The target is a ricin B lectin domain-containing protein from Streptomyces.

Target sequence: MFFRRTVAAAAATAGLAGTGLLAGAAPASAGVLPPTPADAIRITNYNSGKCLEIADWRTDNGAPARQWDCTGGDNQLWYVTNSSGIGTTLVNKNSGKCLEIADWRTDNGAPARQWDCTGNRNQEWNYDHAVILGSGAASYLKGLSNRNSGKCVVIQGAQNGSPAFQYSCTVQSYADQWWYDDRVLPG

Starting nanobody, numbered sequentially along the chain: QVQLVESGGGLVQAGGSLRLSCAASGFTFSGYLMAWFRRAPGKEREFVAAIVPGGGFTYYTDSVKGRFTISRDHAKNTVSLQMNSLRPEDTAVYYCARNKSVLVIDDEEDVDYWGQGTRVTVSA

Backbone model:
Amino acid sequence: MFFRRTVAAAAATAGLAGTGLLAGAAPASAGVLPPTPADAIRITNYNSGKCLEIADWRTDNGAPARQWDCTGGDNQLWYVTNSSGIGTTLVNKNSGKCLEIADWRTDNGAPARQWDCTGNRNQEWNYDHAVILGSGAASYLKGLSNRNSGKCVVIQGAQNGSPAFQYSCTVQSYADQWWYDDRVLPG
Amino acid sequence: QVQLVESGGGLVQAGGSLRLSCAASGFTFSGYLMAWFRRAPGKEREFVAAIVPGGGFTYYTDSVKGRFTISRDHAKNTVSLQMNSLRPEDTAVYYCARNKSVLVIDDEEDVDYWGQGTRVTVSA
């Protein structure tokens, strides 16, 4: 009636070998592959460090985009896809819907939200090569600009729940218009 | 008028820790990228760490990564540098800096205001 747990392991390790160990591991290490554009990724705000999400796990048209602490939830994951070489579509993993600027608006303050994917220009984005100035880490940042309006997605402030909306793009004064994702920012 | 006042420097043994602080006044602190630079004896001033206005992104020079932590407190208008596992090569005068830009973070040409500096000496 005594249970003695010895390290069966000798297997301690993993080892192996250096076990390390494990070359298989190498395959593991070889697993350092960047996500493809079709992989769902986090998109993080440069100013706040928070994730772009669709609020409250909503799946309906019109659900707002906002920032929130990064949870790994599917409402904070996006498929970044190209449409015919014209622009990028952002599809929310949770809902399958596209990020858009509401109602084809072109004015400052127009909200970002999800909607059924239409293929229209208000759901197309320039994300890959926004204007990036400077040296060092900032060279990894991207703007997220709407192809219909030419304006950038911003989030005012650093708190959870701050809404995403479009505003005139700038390069110097506002850290909140810049974004990064898991594939491009070194550690 | 803009003022940046550093404190917290001193003498510490290798492996020890120090926390530097920079009190900021005379500007809207929450709107600026803040940085630390250092000048070691006989060397040019070099970038150490930076933090964006919202606090969500930090960047470090490779030699301090994992040992130093930059933070900011908007209620107190301070930026801090927690320095752990200090080495003799960290001996320098440390300067608080306000950047002109949020995108150019590791180049002193983009600093528009400097603090007076605080001396850190790490003995072997």

All structures and binding outcomes described here are computational predictions, and none has been tested by experiment.

## Candidate 1: Asp110→Tyr

With Asp110→Tyr in the nanobody's CDR3, predicted affinity is higher. The aspartate has no stable contact with the target, and the tyrosine only grazes target Gln172. The gain may come from an accompanying shift in pose, which brings binder Leu103 against Gln172 and lets binder Tyr59 pack against and hydrogen-bond to target Tyr46. This candidate becomes the reference, the best design so far, on which further mutations are made.

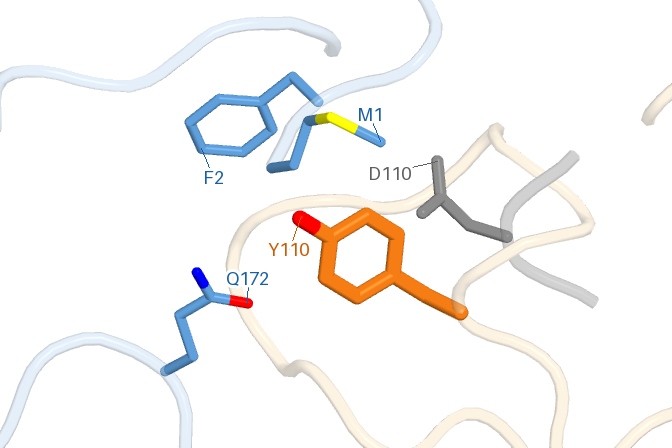
Asp110→Tyr, with the old side chain in gray, the new one in orange and target Met1, Phe2 and Gln172 in blue. Here and below, any dashes link polar atoms that lie close in one sampled model; a bond that most other predictions lack is treated as absent in the text.

## Candidate 2: Tyr110→Leu

Computed binding goes down with Tyr110→Leu. Leucine loses the light contact with target Gln172, and as the pose shifts, binder Leu103 also parts from that residue. Hydrophobicity alone at position 110 seems insufficient to hold this arrangement, and the reference keeps its tyrosine.

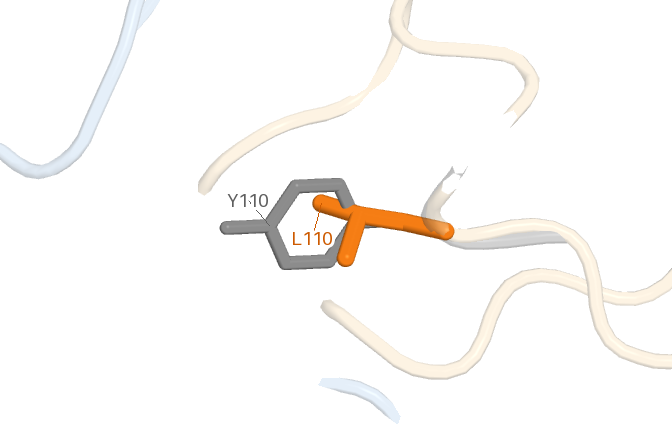
Tyr110→Leu, with the old binder laid onto the new pose and no target residue near enough to draw.

## Candidate 3: Gly56→Leu

Gly56→Leu in CDR2 is predicted to be severely damaging. The glycine forms a main-chain hydrogen bond with the backbone of target Asn47, whereas the mutant cannot be placed reliably on the target. So close an approach may leave no room for a side chain.

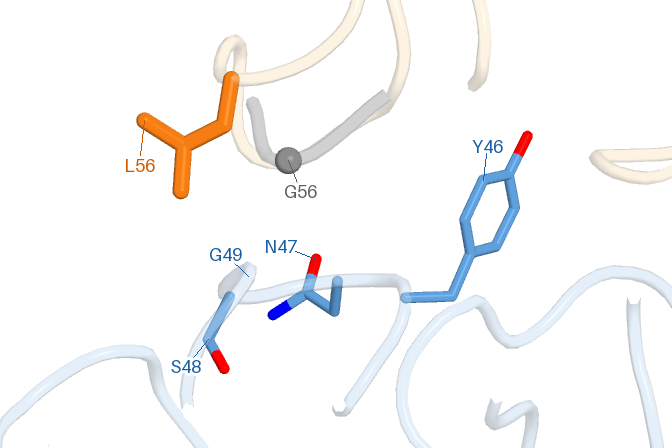
Gly56→Leu beside target Tyr46, Asn47, Ser48 and Gly49.

## Candidate 4: Gly56→Thr and Leu103→Trp

When Gly56→Thr is combined with Leu103→Trp in CDR3, the modelled interface deteriorates sharply, and no convincing binding mode remains. A branched residue replaces the glycine bonded to target Asn47, and a bulky indole replaces the leucine lying against target Val171, Gln172 and Trp178. Either could disrupt the fit, and this candidate does not separate them.

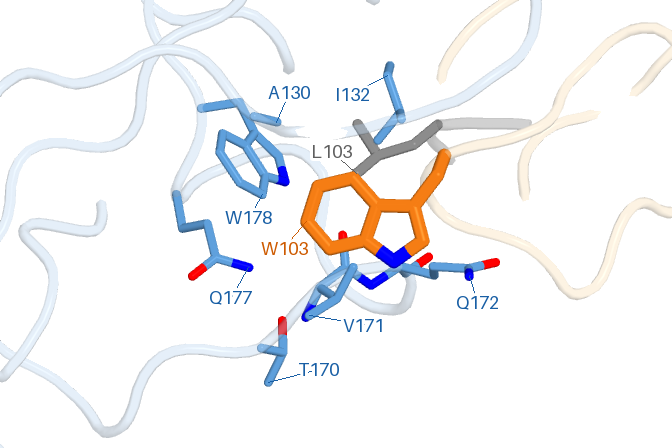
Leu103→Trp laid onto the earlier pose, near target Ile132, Val171, Gln172 and Trp178.

## Candidate 5: Leu103→Asp

Predicted affinity is far lower with Leu103→Asp. The leucine's packing against target Val171, Gln172 and Trp178 gives way to a complex with no dependable pose. A carboxylate is costly to strip of water, which probably makes it a poor match for this largely nonpolar patch.

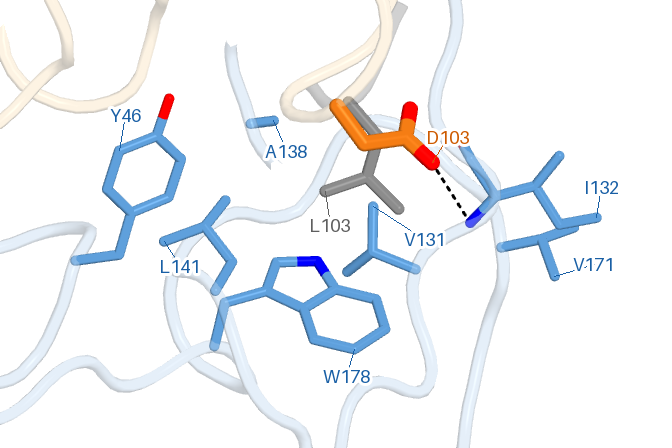
Leu103→Asp among target Val131, Leu141, Val171 and Trp178.

## Candidate 6: Pro53→Phe

The CDR2 mutation Pro53→Phe is predicted to be strongly deleterious. Proline rests against target Ala175, but with phenylalanine the binder's position becomes uncertain. The aromatic ring may be too large for the site, and the loop may also miss proline's restraint on its backbone.

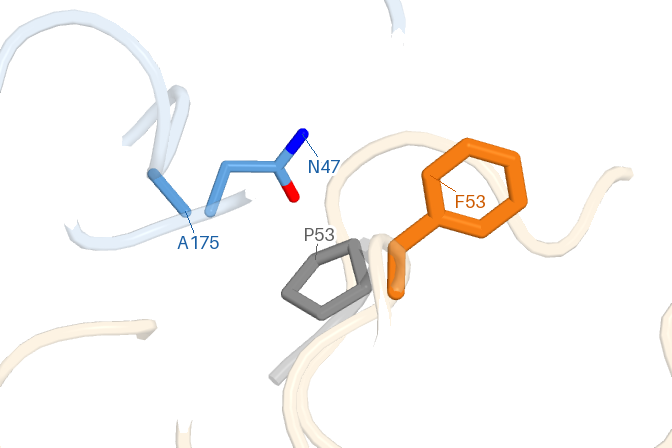
Pro53→Phe with target Asn47 and Ala175.

## Candidate 7: Phe57→Ser and Val102→Tyr

Together, Phe57→Ser in CDR2 and Val102→Tyr in CDR3 send computed binding steeply down. In the reference, Phe57 lies against target Tyr46, Tyr180 and Pro186. Val102 meets target Gln172, Ser173 and Ala175, while its backbone hydrogen-bonds to Tyr46 and Gln172. The double mutant has no trustworthy pose, which could reflect lost aromatic packing, crowding at position 102, or both.

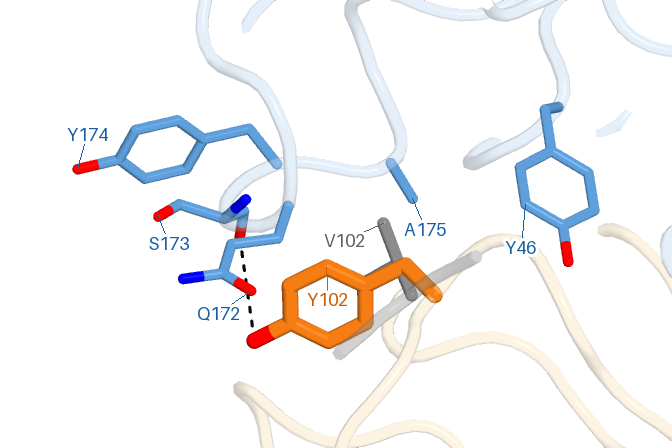
Val102→Tyr near target Tyr46, Gln172, Ser173, Tyr174 and Ala175.

## Candidate 8: Gly56→Arg

The modelled interface deteriorates greatly with Gly56→Arg. Where glycine bonds to the backbone of target Asn47, arginine yields no well-defined complex. Since a flexible, charged side chain fares as poorly as leucine, the likely requirement is glycine's small size or its unusual range of backbone angles.

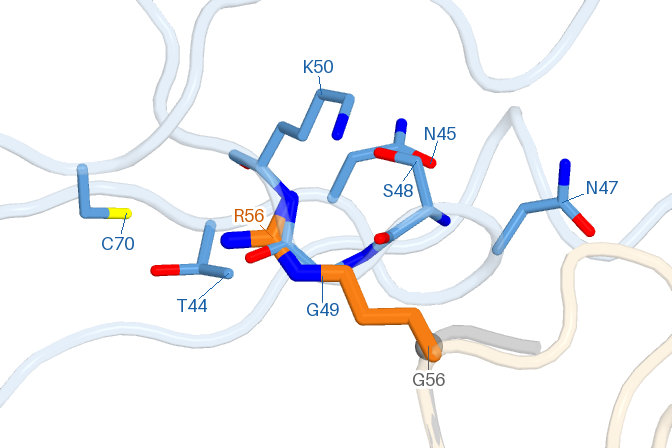
Gly56→Arg laid onto the earlier pose, near target Asn45, Asn47, Ser48 and Lys50.

## Candidate 9: Val52→Pro and Tyr110→Asp

Val52→Pro in CDR2, paired with the reversion Tyr110→Asp, is predicted to be advantageous. Proline contacts target Tyr46 and Asn47 as valine does, and Asp110 gives up the slight touch on target Gln172. In the shifted pose, binder Gly55 and Phe57 gain backbone-to-backbone hydrogen bonds with Asn47 and Tyr46, respectively, and Phe57 reaches target Leu133. Binder Tyr59 loses its hold on Tyr46, and binder Ser101 its packing against Gln172.

This candidate differs from the start only by Pro52, so its advantage over the start belongs to the proline, which may fix CDR2 in a shape suited to backbone pairing. Both mutations pass into the new reference.

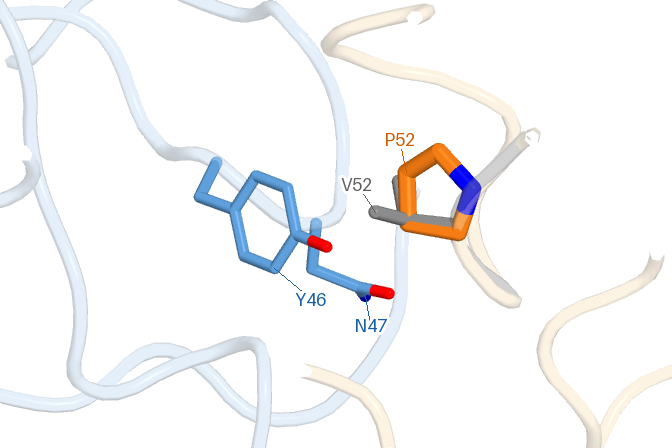
Val52→Pro beside target Tyr46 and Asn47, with the old binder laid onto the new pose.

## Candidate 10: Lys100→Gly and Ser101→Phe

Predicted affinity is lower for the CDR3 pair Lys100→Gly and Ser101→Phe. Position 100 has no persistent target contact in either form, while phenylalanine trades serine's hydrogen bond to target Gln172 for a glancing touch. The pose moves, and binder Leu103 gains contacts with target Tyr46 and Leu141. However, binder Phe57 leaves target Leu133, and binder Val102 loses its Tyr46 hydrogen bond and its contact with target Ala175. Neither mutation can be singled out as the cause.

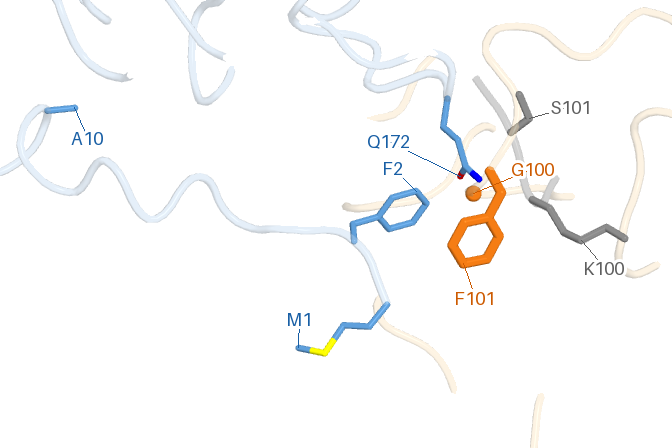
Ser101→Phe and Lys100→Gly with target Met1, Phe2, Ala10 and Gln172.

## Candidate 11: Leu33→Ile and Asp106→Tyr

Leu33→Ile in CDR1 and Asp106→Tyr in CDR3 are jointly predicted to be damaging. Either residue at position 33 merely brushes target Tyr46. Asp106 sits against target Gly134 and Ser135 and hydrogen-bonds to the serine's backbone and side chain, whereas tyrosine bonds to target Tyr46 and leans on Ala137. The pose shifts, and binder Phe57 and Val102 suffer the same losses as in candidate 10. Removing the aspartate is the likelier cause, although it is not isolated here.

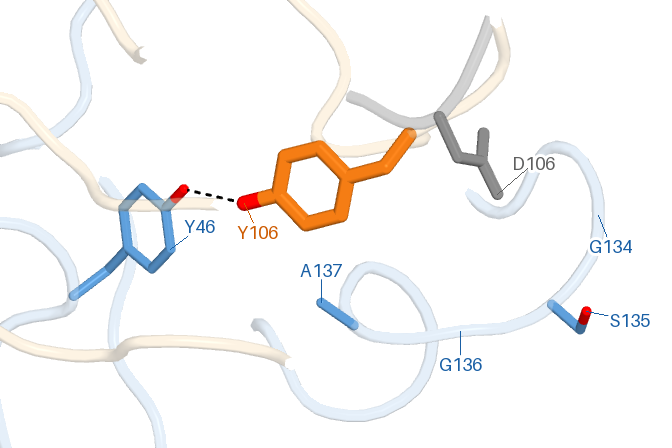
Asp106→Tyr with target Tyr46 and the stretch from Gly134 to Ala137.

## Candidate 12: Leu103→Trp

On its own, Leu103→Trp drives computed binding far down. Leucine nestles against target Val131 and Trp178 and pairs its backbone with that of Gly134. Tryptophan keeps Trp178 and meets target Gln172 but loses the other interactions. As the pose changes, binder Phe57 and Ile105 separate from target Leu133, and Ile105 from Gly134, suggesting that the larger ring pushes the binder off this loop.

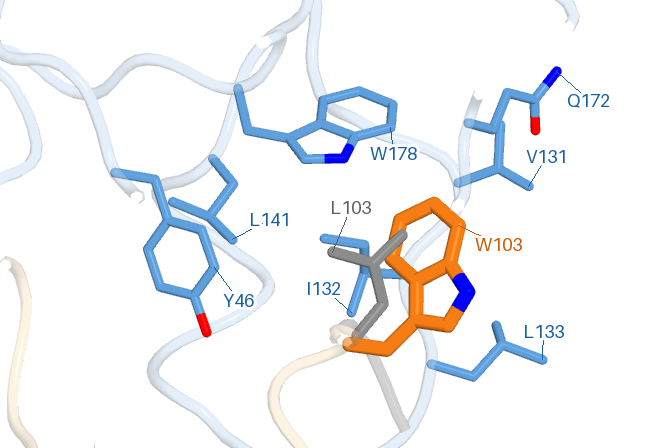
Leu103→Trp among target Val131, Leu133, Gln172 and Trp178.

## Candidate 13: Pro53→Leu

Pro53→Leu leaves predicted affinity much lower. Proline's packing against target Ala175 is reduced to marginal contacts with Ala175 and Asn47, and the altered pose takes binder Ile105 away from target Gly134. Taken with the phenylalanine result, this points to a need for a compact, rigid residue.

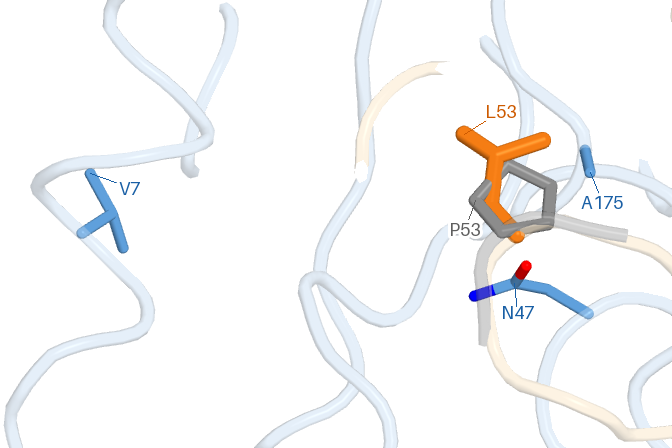
Pro53→Leu with target Val7, Asn47 and Ala175.

## Candidate 14: Val104→Glu

The modelled interface improves with Val104→Glu in CDR3. Neither residue engages the target consistently, so the contacts do not explain the gain. Glutamate may simply suit a position that faces solvent. The mutation joins Pro52 in the new reference.

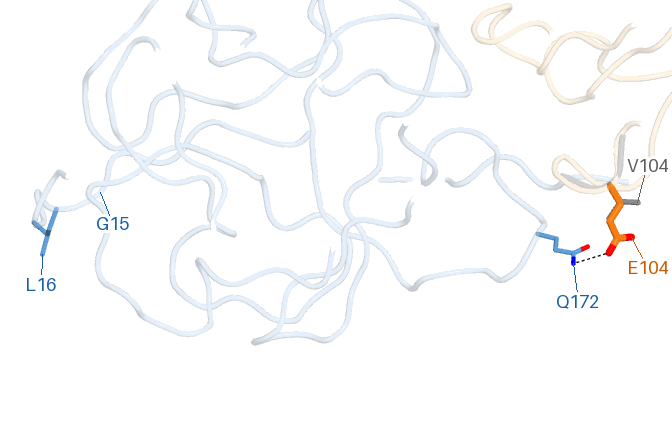
Val104→Glu with target Gly15, Leu16 and Gln172.

## Candidate 15: Pro52→Val and Ser101→Gly

The combination of Pro52→Val and Ser101→Gly is predicted to be highly deleterious. In the reference, Pro52 contacts target Tyr46 and Asn47 and Ser101 skims target Gln172, but the mutant cannot be positioned with confidence. Valine at position 52 supports a defined pose in the starting design, so added CDR3 flexibility from glycine may compound the loss of proline.

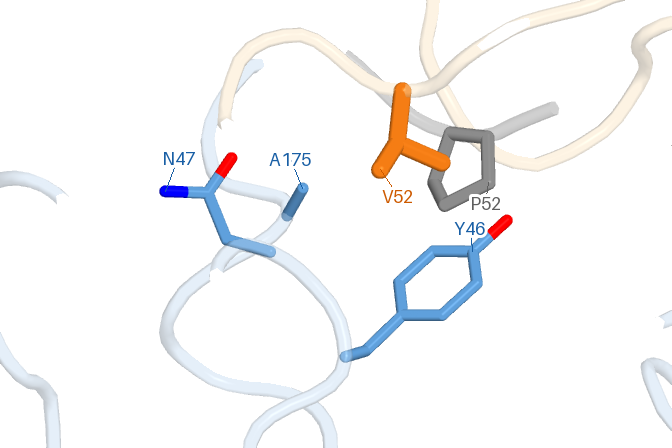
Pro52→Val near target Tyr46, Asn47 and Ala175.

## Candidate 16: Asn99→Ser

Computed binding goes down sharply with Asn99→Ser in CDR3, although neither residue makes a lasting target contact. The pose shifts, and binder Phe57, Tyr59 and Leu103 lose target Leu133, Ser139 and Val131, respectively. Phe57 and Tyr59 now meet target Ala137, and binder Val102 meets target Ser173. The asparagine may therefore act indirectly, by supporting the shape of its loop.

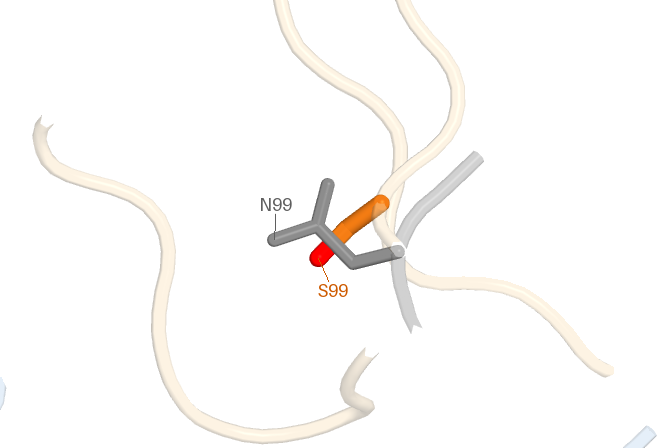
Asn99→Ser, with no target residue close enough to be shown.

## Candidate 17: Asp106→Phe

With Asp106→Phe, predicted affinity is far lower. The ring lies against target Leu133 and Gly134 but cannot replace the aspartate's hydrogen bonds to target Ser135, and binder Leu103 loses its backbone bond to Gly134. In line with the tyrosine variant, polar pairing appears to matter more here than aromatic surface.

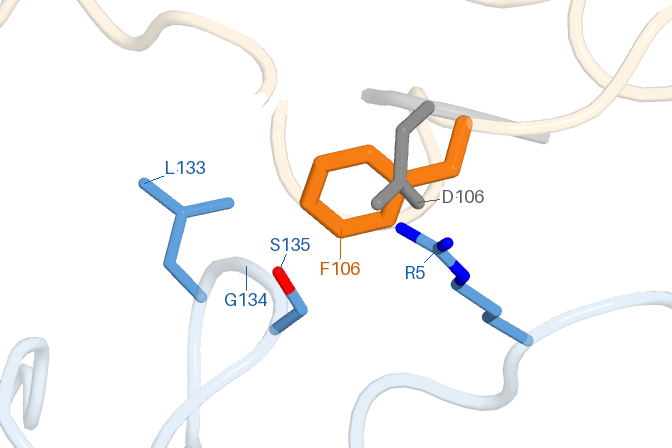
Asp106→Phe near target Leu133, Gly134 and Ser135, with the old binder laid onto the new pose.

## Candidate 18: Gly54→Pro

Under Gly54→Pro in CDR2, the modelled interface deteriorates severely. The glycine backbone hydrogen-bonds to both the main chain and the side chain of target Asn47, and no reliable pose survives its replacement. Proline lacks an amide hydrogen and restricts backbone angles, either of which could break this pairing.

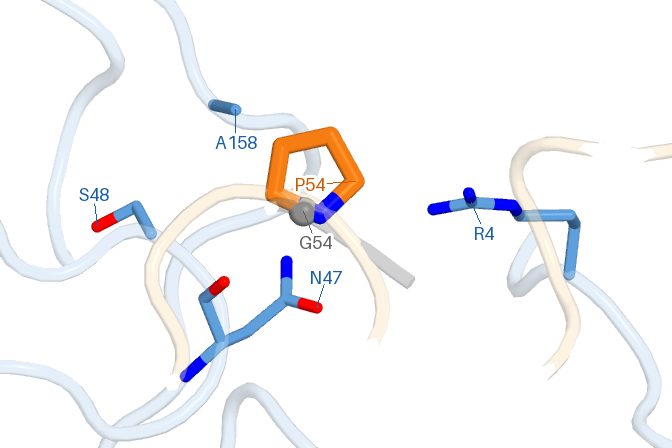
Gly54→Pro laid onto the earlier pose, near target Arg4, Asn47, Ser48 and Ala158.

## The final design and the target's preferences

Candidate 14, which differs from the start by Val52→Pro and Val104→Glu, ranks highest overall. Its predicted affinity is far higher than that of the starting design, although its interface is modelled with only moderate confidence.

Final sequence: QVQLVESGGGLVQAGGSLRLSCAASGFTFSGYLMAWFRRAPGKEREFVAAIPPGGGFTYYTDSVKGRFTISRDHAKNTVSLQMNSLRPEDTAVYYCARNKSVLEIDDEEDVDYWGQGTRVTVSA

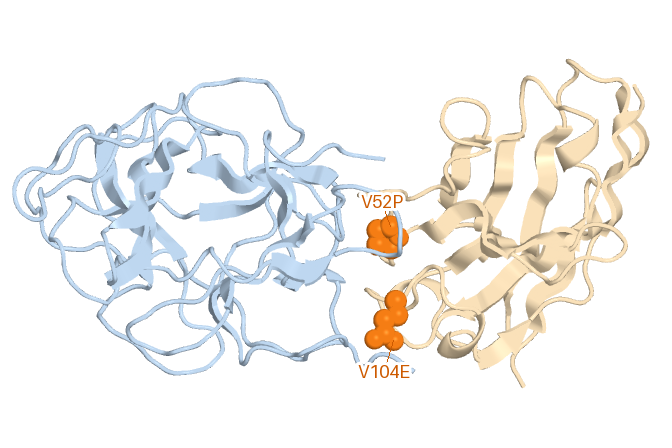
The final complex, with the target in pale blue, the binder in pale orange and the side chains that differ from the start as orange spheres.

The predictions favor a CDR2 that pairs its backbone with target Tyr46 and Asn47, using prolines at positions 52 and 53 and glycines from 54 to 56. Aromatic residues extend this contact in the best model, with Phe57 against target Tyr46, Leu133, Tyr180 and Pro186, and Tyr59 against target Leu133 and Ser139, though neither is varied alone.

In CDR3, they favor aliphatic side chains of modest size: Val102 at target Ala175, Leu103 at target Val131 and Trp178, and Ile105 at target Leu133. Binder Asp106 supplies hydrogen bonds to target Ser135, and Asn99 and Glu104 are preferred despite lacking steady contacts. The changes they most clearly disfavor are replacing Gly54 or Gly56, enlarging Pro53, putting a bulky ring or a negative charge at position 103, shortening Asn99 to serine and exchanging Asp106 for an aromatic residue.